Side-chain substitutions in a minibinder against an AsnC family regulator

The binder covers an exposed strand of its target, the loop that follows and a neighbouring helical surface. The target is an AsnC family transcriptional regulator from Actinomycetes, and the binder is a 77-residue miniprotein. All structures and binding outcomes described here come from computation, not from experiment.

Target sequence: MDAIDEAIIAELERDGRLTNVELAQRVGLTTGPCLRRVQRLEADGVIRGYRAVIDPASVGRSFEVLIDLGLESQDAETVEHFERTLAEAEEVLELRRMFGSPDYFVRVAVADLSAYEAFLSGRVMTIPRIKNVTSHFTMKTVKPAP

Starting binder sequence: GLPEARISYSPEGLSARIVLPEGEALSLTFPKKDKEAHLRLLRAMRENGVTLKEDDREDFRRAAAAVRRFAEEERRR

Modelled complex:
């Protein structure tokens, strides 16, 4: 990985729809060498893919809640059921099993407060042995997730 | 100081804290062990027109008022 590769990555992170000609111009290469570098970065797994950045409000995902969860016990059956239930939920963008407290960090995205109430009721409070639930509501998003 | 909005249920009870940029709007704890109270509080907020949308300070003030009213009703129940 050299400085030219780093420049290619930075440009594609800003605009993944750059043509190879446009990208080459921006990084100071001709088209052939630039294309070969992009293809190598893709083949090596440095560039894992390209995707659209979607407006969350347009798809009913504008209301995010950060949730701390604690379980009454950490036996294998309880943990497996809990983790599967939440990992399968479409609303869950991130689920982490934490050292210490809380036992789990969960990031969910839904349309609004009503949808969050339904999620909490239907997906979380139905899981046996829930001990703690803390809902953190966002006042302002200062820097959004990538 | 910093703005926040959170609702917590634990063996110690239900807790709600709302801090606005101009100062603390609400900090309440209900010591009863009732995990359904978390859901009842969310429901009460929604029924009072609260949305908890970002950057809506008047909505957060309504949220604080709704939580205070909920606390009074839960104490009397």
């Amino acid at each position: 990985m050299d400085a030219i590769d780093e420049a290619i990555i930075a440009e594609l992170e800003r605009d993944g729809r750059l043509t190879n000609v446009e990208l080459a111009q921006r990084v100071g290469l001709t088209t052939g060498p630039c294309l070969r570098r992009v293809q190598r970065l893709e083949a090596d797994g440095v560039i894992r893919g390209y995707r659209a950045v979607i407006d969350p409000a347009s798809v009913g995902r504008s209301f995010e809640v950060l949730i701390d969860l604690g379980l009454e016990s950490q036996d294998a059956e309880t943990v497996e059921h809990f983790e599967r239930t939440l990992a399968e939920a479409e609303e869950v963008l991130e689920l982490r099993r934490m050292f210490g407290s809380p036992d789990y960090f969960v990031r969910v995205a839904v349309a609004d407060l009503s949808a969050y109430e339904a999620f909490l009721s239907g997906r979380v409070m139905t899981i046996p042995r829930i001990k703690n639930v803390t809902s953190h509501f966002t006042m302002k998003t200062v820097k959004p997730a990538p | 100081g910093l703005p926040e909005a959170r609702i917590s249920y634990s063996p110690e009870g239900l807790s709600a804290r709302i801090v606005l940029p101009e100062g603390e709007a609400l900090s309440l704890t209900f010591p009863k062990k009732d995990k359904e109270a978390h859901l009842r509080l969310l429901r009460a907020m929604r029924e009072n027109g609260v949305t908890l949308k970002e950057d809506d300070r008047e909505d957060f003030r309504r949220a604080a008022a709704a939580v205070r009213r909920f606390a009074e009703e839960e104490r009397r129940r």

In the starting model, the binder's first strand pairs with the target's strand from Val133 to Phe137. Its first helix lies against the target's helical surface, and the loop after that helix reaches the target's Thr138 to Thr141. Each round modifies the baseline, meaning the best design so far, and is compared with it. Substitutions are always in the binder.

Round 1 combines Pro11Trp, Met45Trp and Leu52Ile. The loop residue Pro11 rests on the target's Lys131, Met45 in the first helix grazes Leu113, and Leu52 in the following loop meets Phe63, Leu113 and Phe137. With these changes, predicted affinity falls. Trp45 reaches the target's Leu113 and Phe137, and Ile52 keeps the leucine's partners, but Trp11 finds no stable contact and the binder's Ser8 loses its hydrogen bond to the target's Thr134. No single substitution can be blamed.

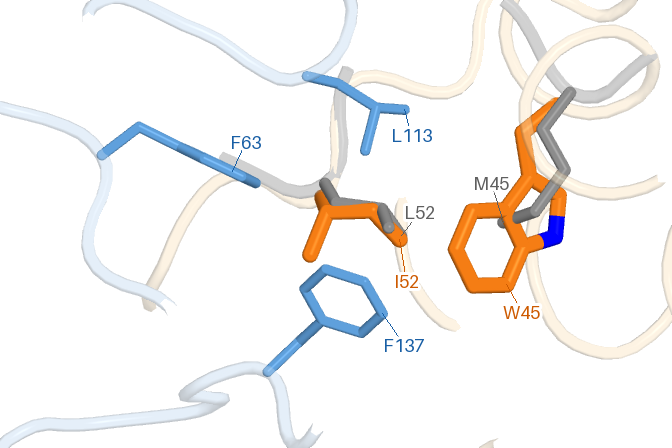
Leu52Ile and Met45Trp near the target's Phe63, Leu113 and Phe137, with old side chains in gray, new ones in orange and target residues in blue. Here and below, any dashes link polar atoms that lie close in one sampled model; the description keeps to bonds found in a majority of the models.

Round 2 tests Arg46Trp in the first helix, where the arginine touches the target's Ser114 and forms a salt bridge with Glu117. The variant is predicted to bind more strongly and becomes the baseline. Trp46 gives up the salt bridge, keeps Ser114 and adds the target's Leu113. Covering that leucine with a broad ring is probably worth more than the ion pair.

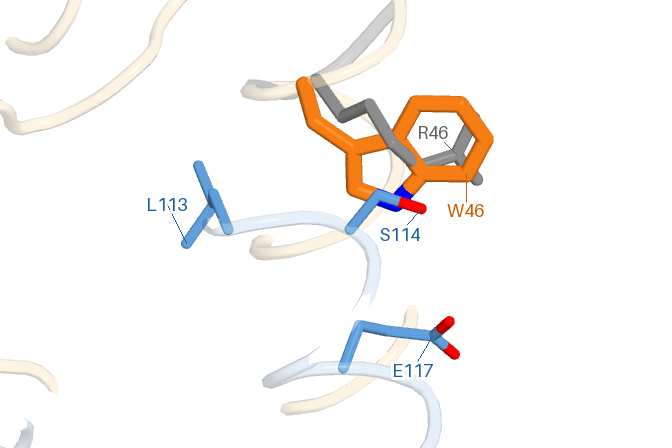
Arg46Trp with the target's Leu113, Ser114 and Glu117.

Round 3 tests Ala5Leu in the first strand, where the alanine touches the target's Phe137 and shares a backbone hydrogen bond with it. Compared with the baseline, this produces looser modelled binding. Leu5 still touches Phe137, but the hydrogen bond is gone, as is a contact between the binder's Pro21 and the target's Met139. The larger side chain may be hard to accommodate where the strands meet.

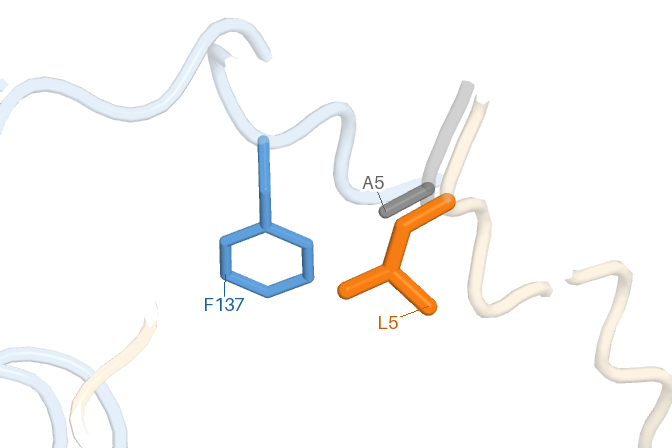
Ala5Leu beside the target's Phe137.

Round 4 tests Ile7His. Ile7, in the same strand, makes a backbone hydrogen bond with the target's Ser135 and lies against Phe137. The binder is now predicted to bind far less readily. Its pose shifts, His7 has no lasting contact, and the binder's Leu26 replaces Ala5 as the backbone partner of the target's Phe137. A polar ring seems a poor replacement for an aliphatic side chain that helps hold the strands in register.

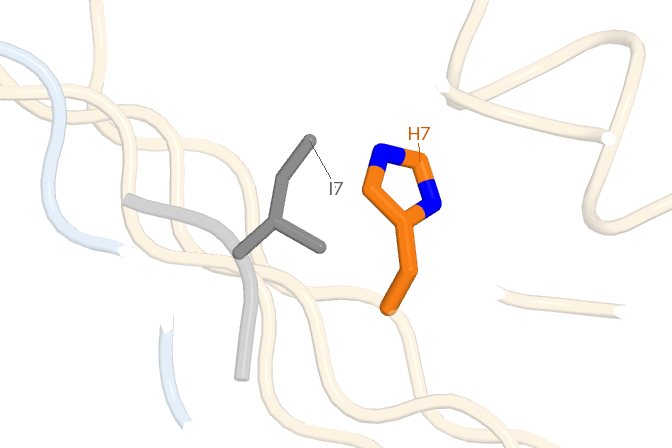
Ile7His with the old binder laid onto the new pose, where no target residue is close enough to be drawn.

Round 5 tests Arg43Met, at a helix position that forms a salt bridge with the target's Glu117. The computed result is worse than the baseline. Met43 touches Glu117 but cannot pair with its charge, and new contacts elsewhere do not compensate. With Arg46 already replaced, this remaining salt bridge probably matters.

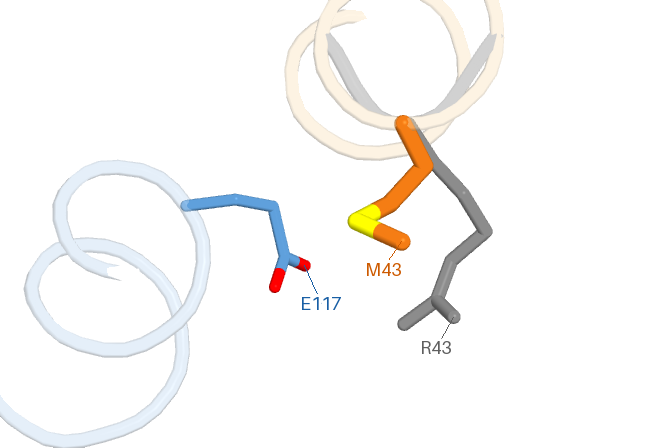
Arg43Met beside the target's Glu117.

Round 6 tests Leu39Ala in the first helix, where the leucine covers the target's Leu120, Ser121 and Met125. Predicted affinity holds about steady, and the baseline stays. Ala39 touches only the target's Glu117, while the binder's Tyr9 picks up Met125. Bulk at position 39 appears dispensable, perhaps because neighbouring side chains can adjust.

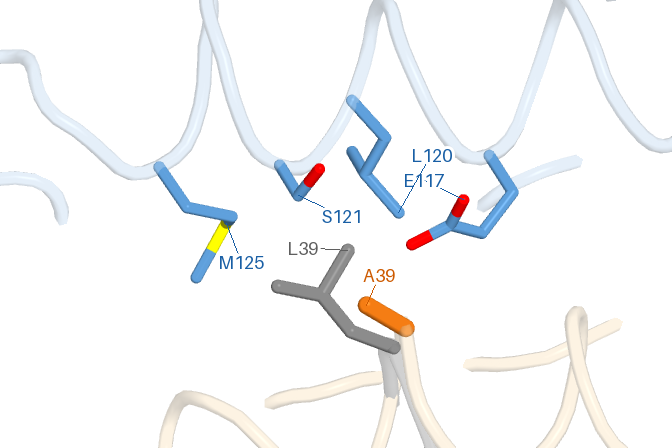
Leu39Ala with the target's Glu117, Leu120, Ser121 and Met125.

Round 7 tests Pro21Val, in a binder loop that touches the target's Met139. The variant is expected to bind less strongly. Val21 makes no consistent contact, and the hydrogen bond from the binder's Ser8 to the target's Thr134 disappears. The Met139 contact was also lost in round 6 without an overall cost, so proline may matter more for the loop shape it imposes.

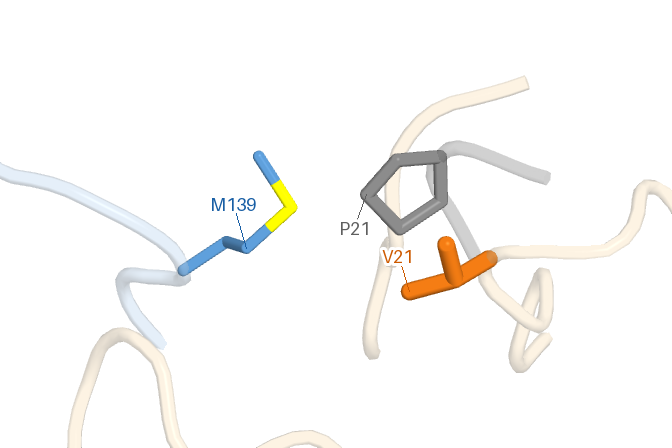
Pro21Val near the target's Met139.

Round 8 combines Ile7Phe, Ser8Glu and Tyr9Phe along the first strand. Ile7 and Tyr9 pair through their backbones with the target's Ser135 and Val133, Ile7 also meets Phe137, and Ser8 hydrogen-bonds to Thr134. Relative to the baseline, modelled binding is looser. Both phenylalanines preserve the pairing, but Glu8 touches Thr134 without a hydrogen bond, and the binder's Lys35 leaves the target's Met125. Losing the serine hydroxyl may contribute, though its effect is not isolated.

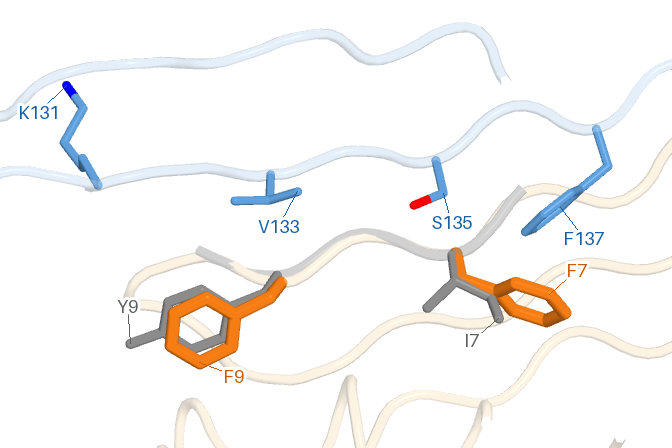
Ile7Phe and Tyr9Phe with the target's Lys131, Val133, Ser135 and Phe137.

Round 9 tests Tyr9Trp, where the tyrosine's contact is its backbone hydrogen bond with the target's Val133. The binder is now predicted to bind more readily, and the substitution joins the baseline. Trp9 keeps the bond and spreads over the target's Ile130, Lys131 and Asn132. The larger ring probably buries surface that tyrosine leaves uncovered, without disturbing the strand.

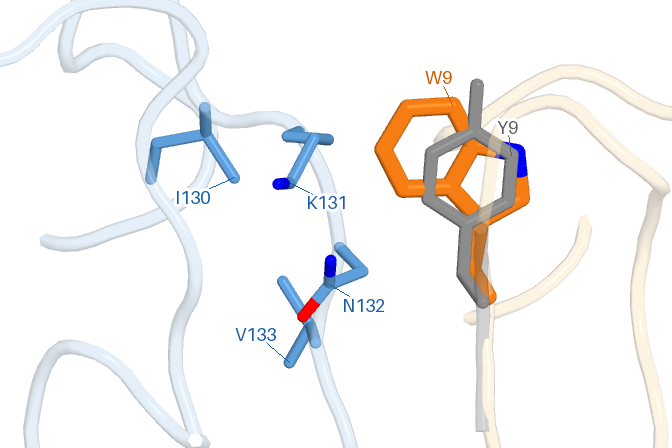
Tyr9Trp with the target's Ile130, Lys131, Asn132 and Val133.

Round 10 tests Leu39Val, again replacing the leucine that lies over the target's Leu120, Ser121 and Met125. The computed outcome is roughly equivalent, and the substitution is not kept. Val39 contacts the target's Glu117 and Ser121. As with alanine, the position appears to tolerate a smaller nonpolar side chain.

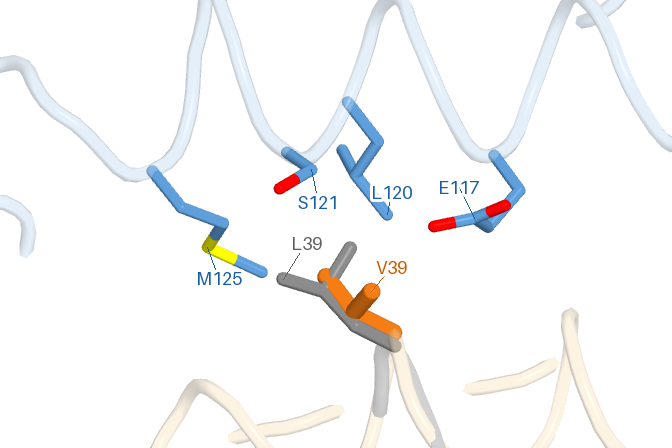
Leu39Val with the target's Glu117, Leu120, Ser121 and Met125.

Round 11 tests Leu52Val, at the loop position that meets the target's Phe63, Leu113 and Phe137. Predicted affinity falls sharply. Val52 retains the phenylalanines but no longer reaches Leu113, and the binder's Ala5 loses both its side-chain contact and its backbone bond with Phe137. Leucine's length and shape probably fill this hydrophobic patch in a way that also supports the nearby strand.

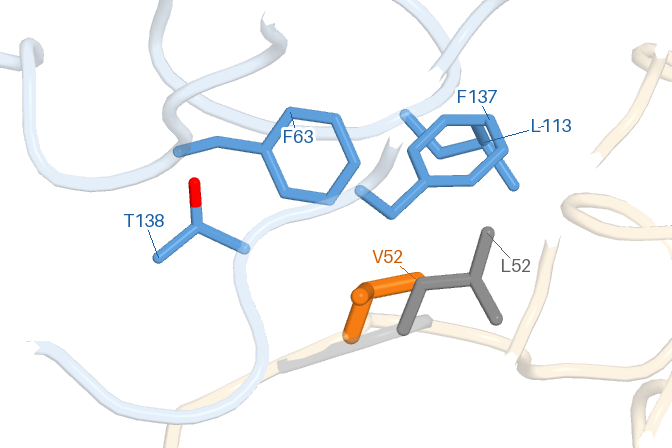
Leu52Val with the target's Phe63, Leu113, Phe137 and Thr138.

Round 12 tests Ala5Ile, replacing the alanine that touches and pairs with the target's Phe137. The variant is predicted to bind less strongly. Ile5 keeps the side-chain contact but loses the backbone bond, and the binder's Glu54 loses its contact with the target's Thr138 and a hydrogen bond to Thr141. As with leucine, extra bulk here seems to unsettle the surrounding interface.

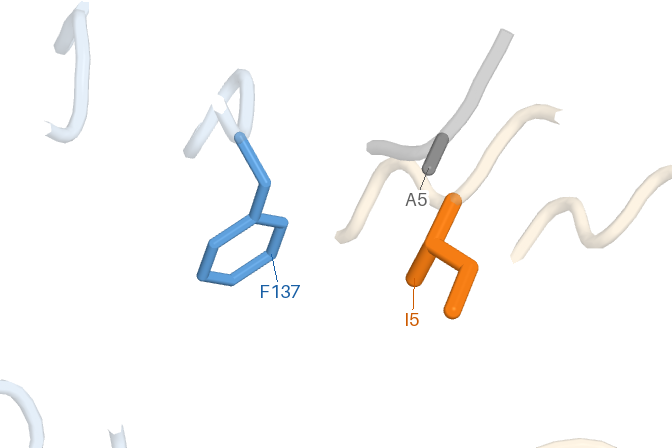
Ala5Ile beside the target's Phe137.

Round 13 combines Ser8Thr, Leu39Val and Leu42Ile. Ser8 hydrogen-bonds to the target's Thr134, Leu39 covers Leu120, Ser121 and Met125, and Leu42, in the same helix, meets Tyr116 and Glu117. Together they produce tighter modelled binding than the baseline, and all are carried forward. Thr8 keeps the hydrogen bond, Val39 adds the target's Glu117 to the leucine's partners, and Ile42 adds Leu113. Threonine suits a strand, and the branched helix residues may fit more closely. Leu39Val alone made little difference, so the gain probably involves the other substitutions or the combination.

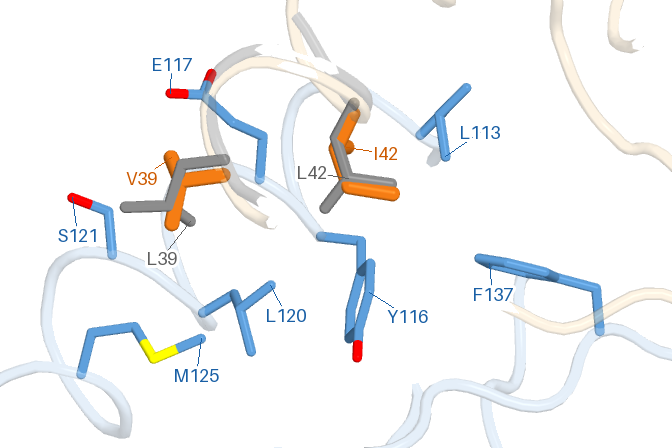
Leu39Val and Leu42Ile with the target's Leu113, Tyr116, Glu117, Leu120, Ser121, Met125 and Phe137.

Round 14 combines Ile7Gln, Lys35Arg and Phe60Asp. Ile7 pairs with the target's Ser135 and touches Phe137, Lys35 in the first helix touches Met125 and hydrogen-bonds to its backbone, and Phe60 in the second helix rests on Met139. The binder is now predicted to bind far less readily. The model yields no reliable placement, so new contacts cannot be described. Putting polar groups at the hydrophobic positions 7 and 60 is a plausible cause, but the effects cannot be separated.

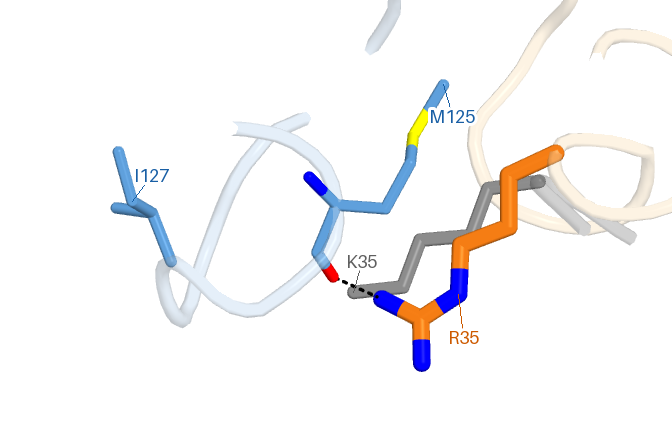
Lys35Arg with the target's Met125 and Ile127.

Round 15 tests Glu54Gln. This loop glutamate lies along the target's Thr138 to Thr141 and hydrogen-bonds to the backbone and side chain of Thr141. The computed result is worse than the baseline. Gln54 holds no stable contact, and the binder's Asp55 loses its backbone bond with the target's Met139 and its contact with Lys140. The carboxylate, a stronger hydrogen-bond acceptor than an amide and complementary to the nearby lysine, probably anchors this loop.

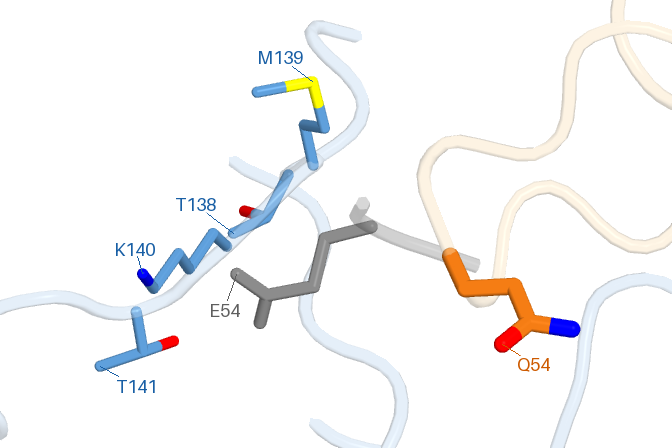
Glu54Gln with the target's Thr138, Met139, Lys140 and Thr141.

Round 16 combines Ser10Lys, Lys35Ile and Val39Leu. The loop residue Ser10 skims the target's Lys131 and Asn132, Lys35 bonds to the backbone of Met125, and Val39 meets Glu117, Leu120, Ser121 and Met125. Predicted affinity drops steeply. Lys10 and Leu39 have the same partners as their predecessors, while Ile35 touches Met125 and Ile130 but makes no hydrogen bond. The binder's Trp9 and Pro11 both leave the target's Lys131. The missing bond, or repulsion between Lys10 and Lys131, could contribute, but neither is tested alone.

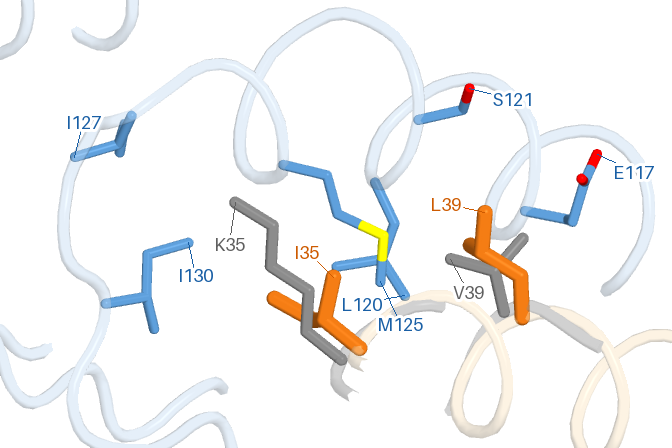
Val39Leu and Lys35Ile with the target's Glu117, Leu120, Ser121, Met125, Ile127 and Ile130.

Round 17 combines Ala5Leu, Pro11Phe and Val50His. Ala5 pairs with the target's Phe137, Pro11 rests on Lys131, and the loop residue Val50 lightly brushes Leu113. The variant is expected to bind much less strongly. Leu5 keeps the backbone bond this time and touches Phe137, Phe11 reaches the target's Glu72 as well as Lys131, and His50 remains marginal. Elsewhere, the binder's Trp46 loses a hydrogen bond that it makes to the target's Glu117 in the baseline. Ala5Leu was unfavourable alone, but the contacts do not explain a decline this large.

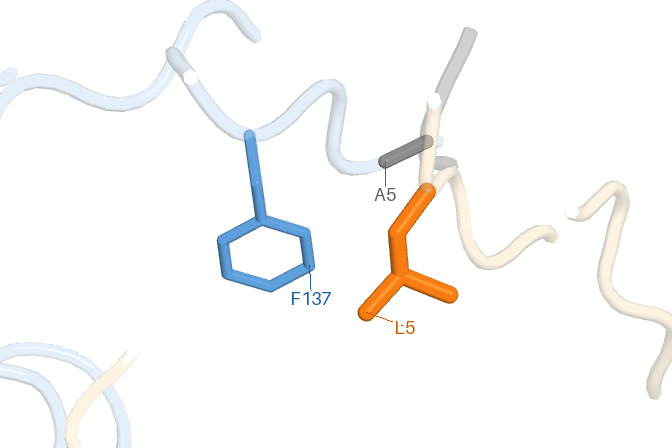
Ala5Leu next to the target's Phe137.

Round 18 combines Thr8His, Trp9Met and His38Leu. Thr8 bonds to the target's Thr134, Trp9 covers Ile130 to Asn132, and His38 in the first helix touches Leu120, Met125 and Val133 while hydrogen-bonding to Ser135. Compared with the baseline, modelled binding is far looser. His8 keeps the bond to Thr134, but Met9 contacts only Val133, and Leu38 loses Met125 and the Ser135 bond. The loss of tryptophan's coverage and of histidine's polar contact may both count, in unknown proportions.

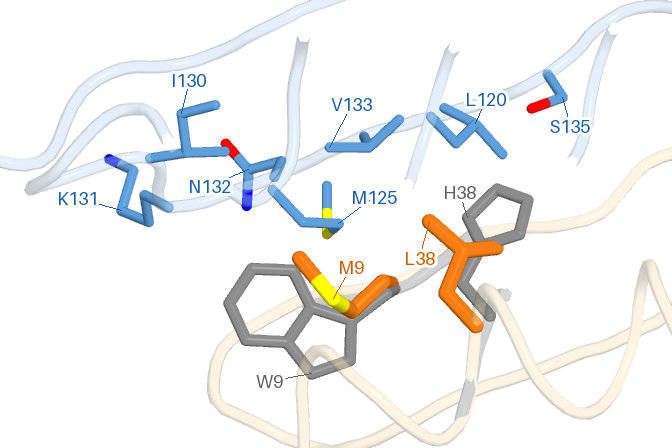
Trp9Met and His38Leu with the target's Leu120, Met125, Ile130 to Val133 and Ser135.

The best design overall is the one from round 13, carrying Ser8Thr, Tyr9Trp, Leu39Val, Leu42Ile and Arg46Trp. It is predicted to bind far better than the starting binder, and its interface is modelled with confidence.

Final binder sequence: GLPEARITWSPEGLSARIVLPEGEALSLTFPKKDKEAHVRLIRAMWENGVTLKEDDREDFRRAAAAVRRFAEEERRR

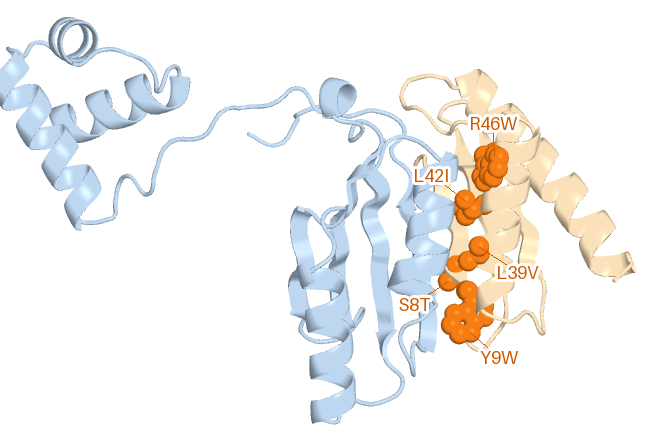
The whole final complex, with the target in pale blue, the binder in pale orange and side chains that differ from the start as orange spheres.

Against this target, the predictions favour a binder strand paired with Val133, Ser135 and Phe137. That strand does best with a small alanine at position 5, a hydrophobic isoleucine at 7 and a tryptophan at 9 covering the target's Ile130 to Asn132. Serine or threonine at 8 supplies a hydrogen bond to the target's Thr134.

On the binder's helix, they favour tryptophan at 46 over the target's Leu113 and a positive charge at 43 for Glu117. Position 39 tolerates smaller nonpolar residues. Ile42, Lys35 and His38 belong to the best design, although they were only varied in combinations. In the loops, the predictions favour Pro21, a full-length Leu52 against the target's Phe63, Leu113 and Phe137, and a charged Glu54 at Thr141. The changes to avoid, on this computed evidence, are bulk at 5, polarity at 7, a shorter side chain at 52, loss of the proline at 21, and removal of the charge at 43 or 54.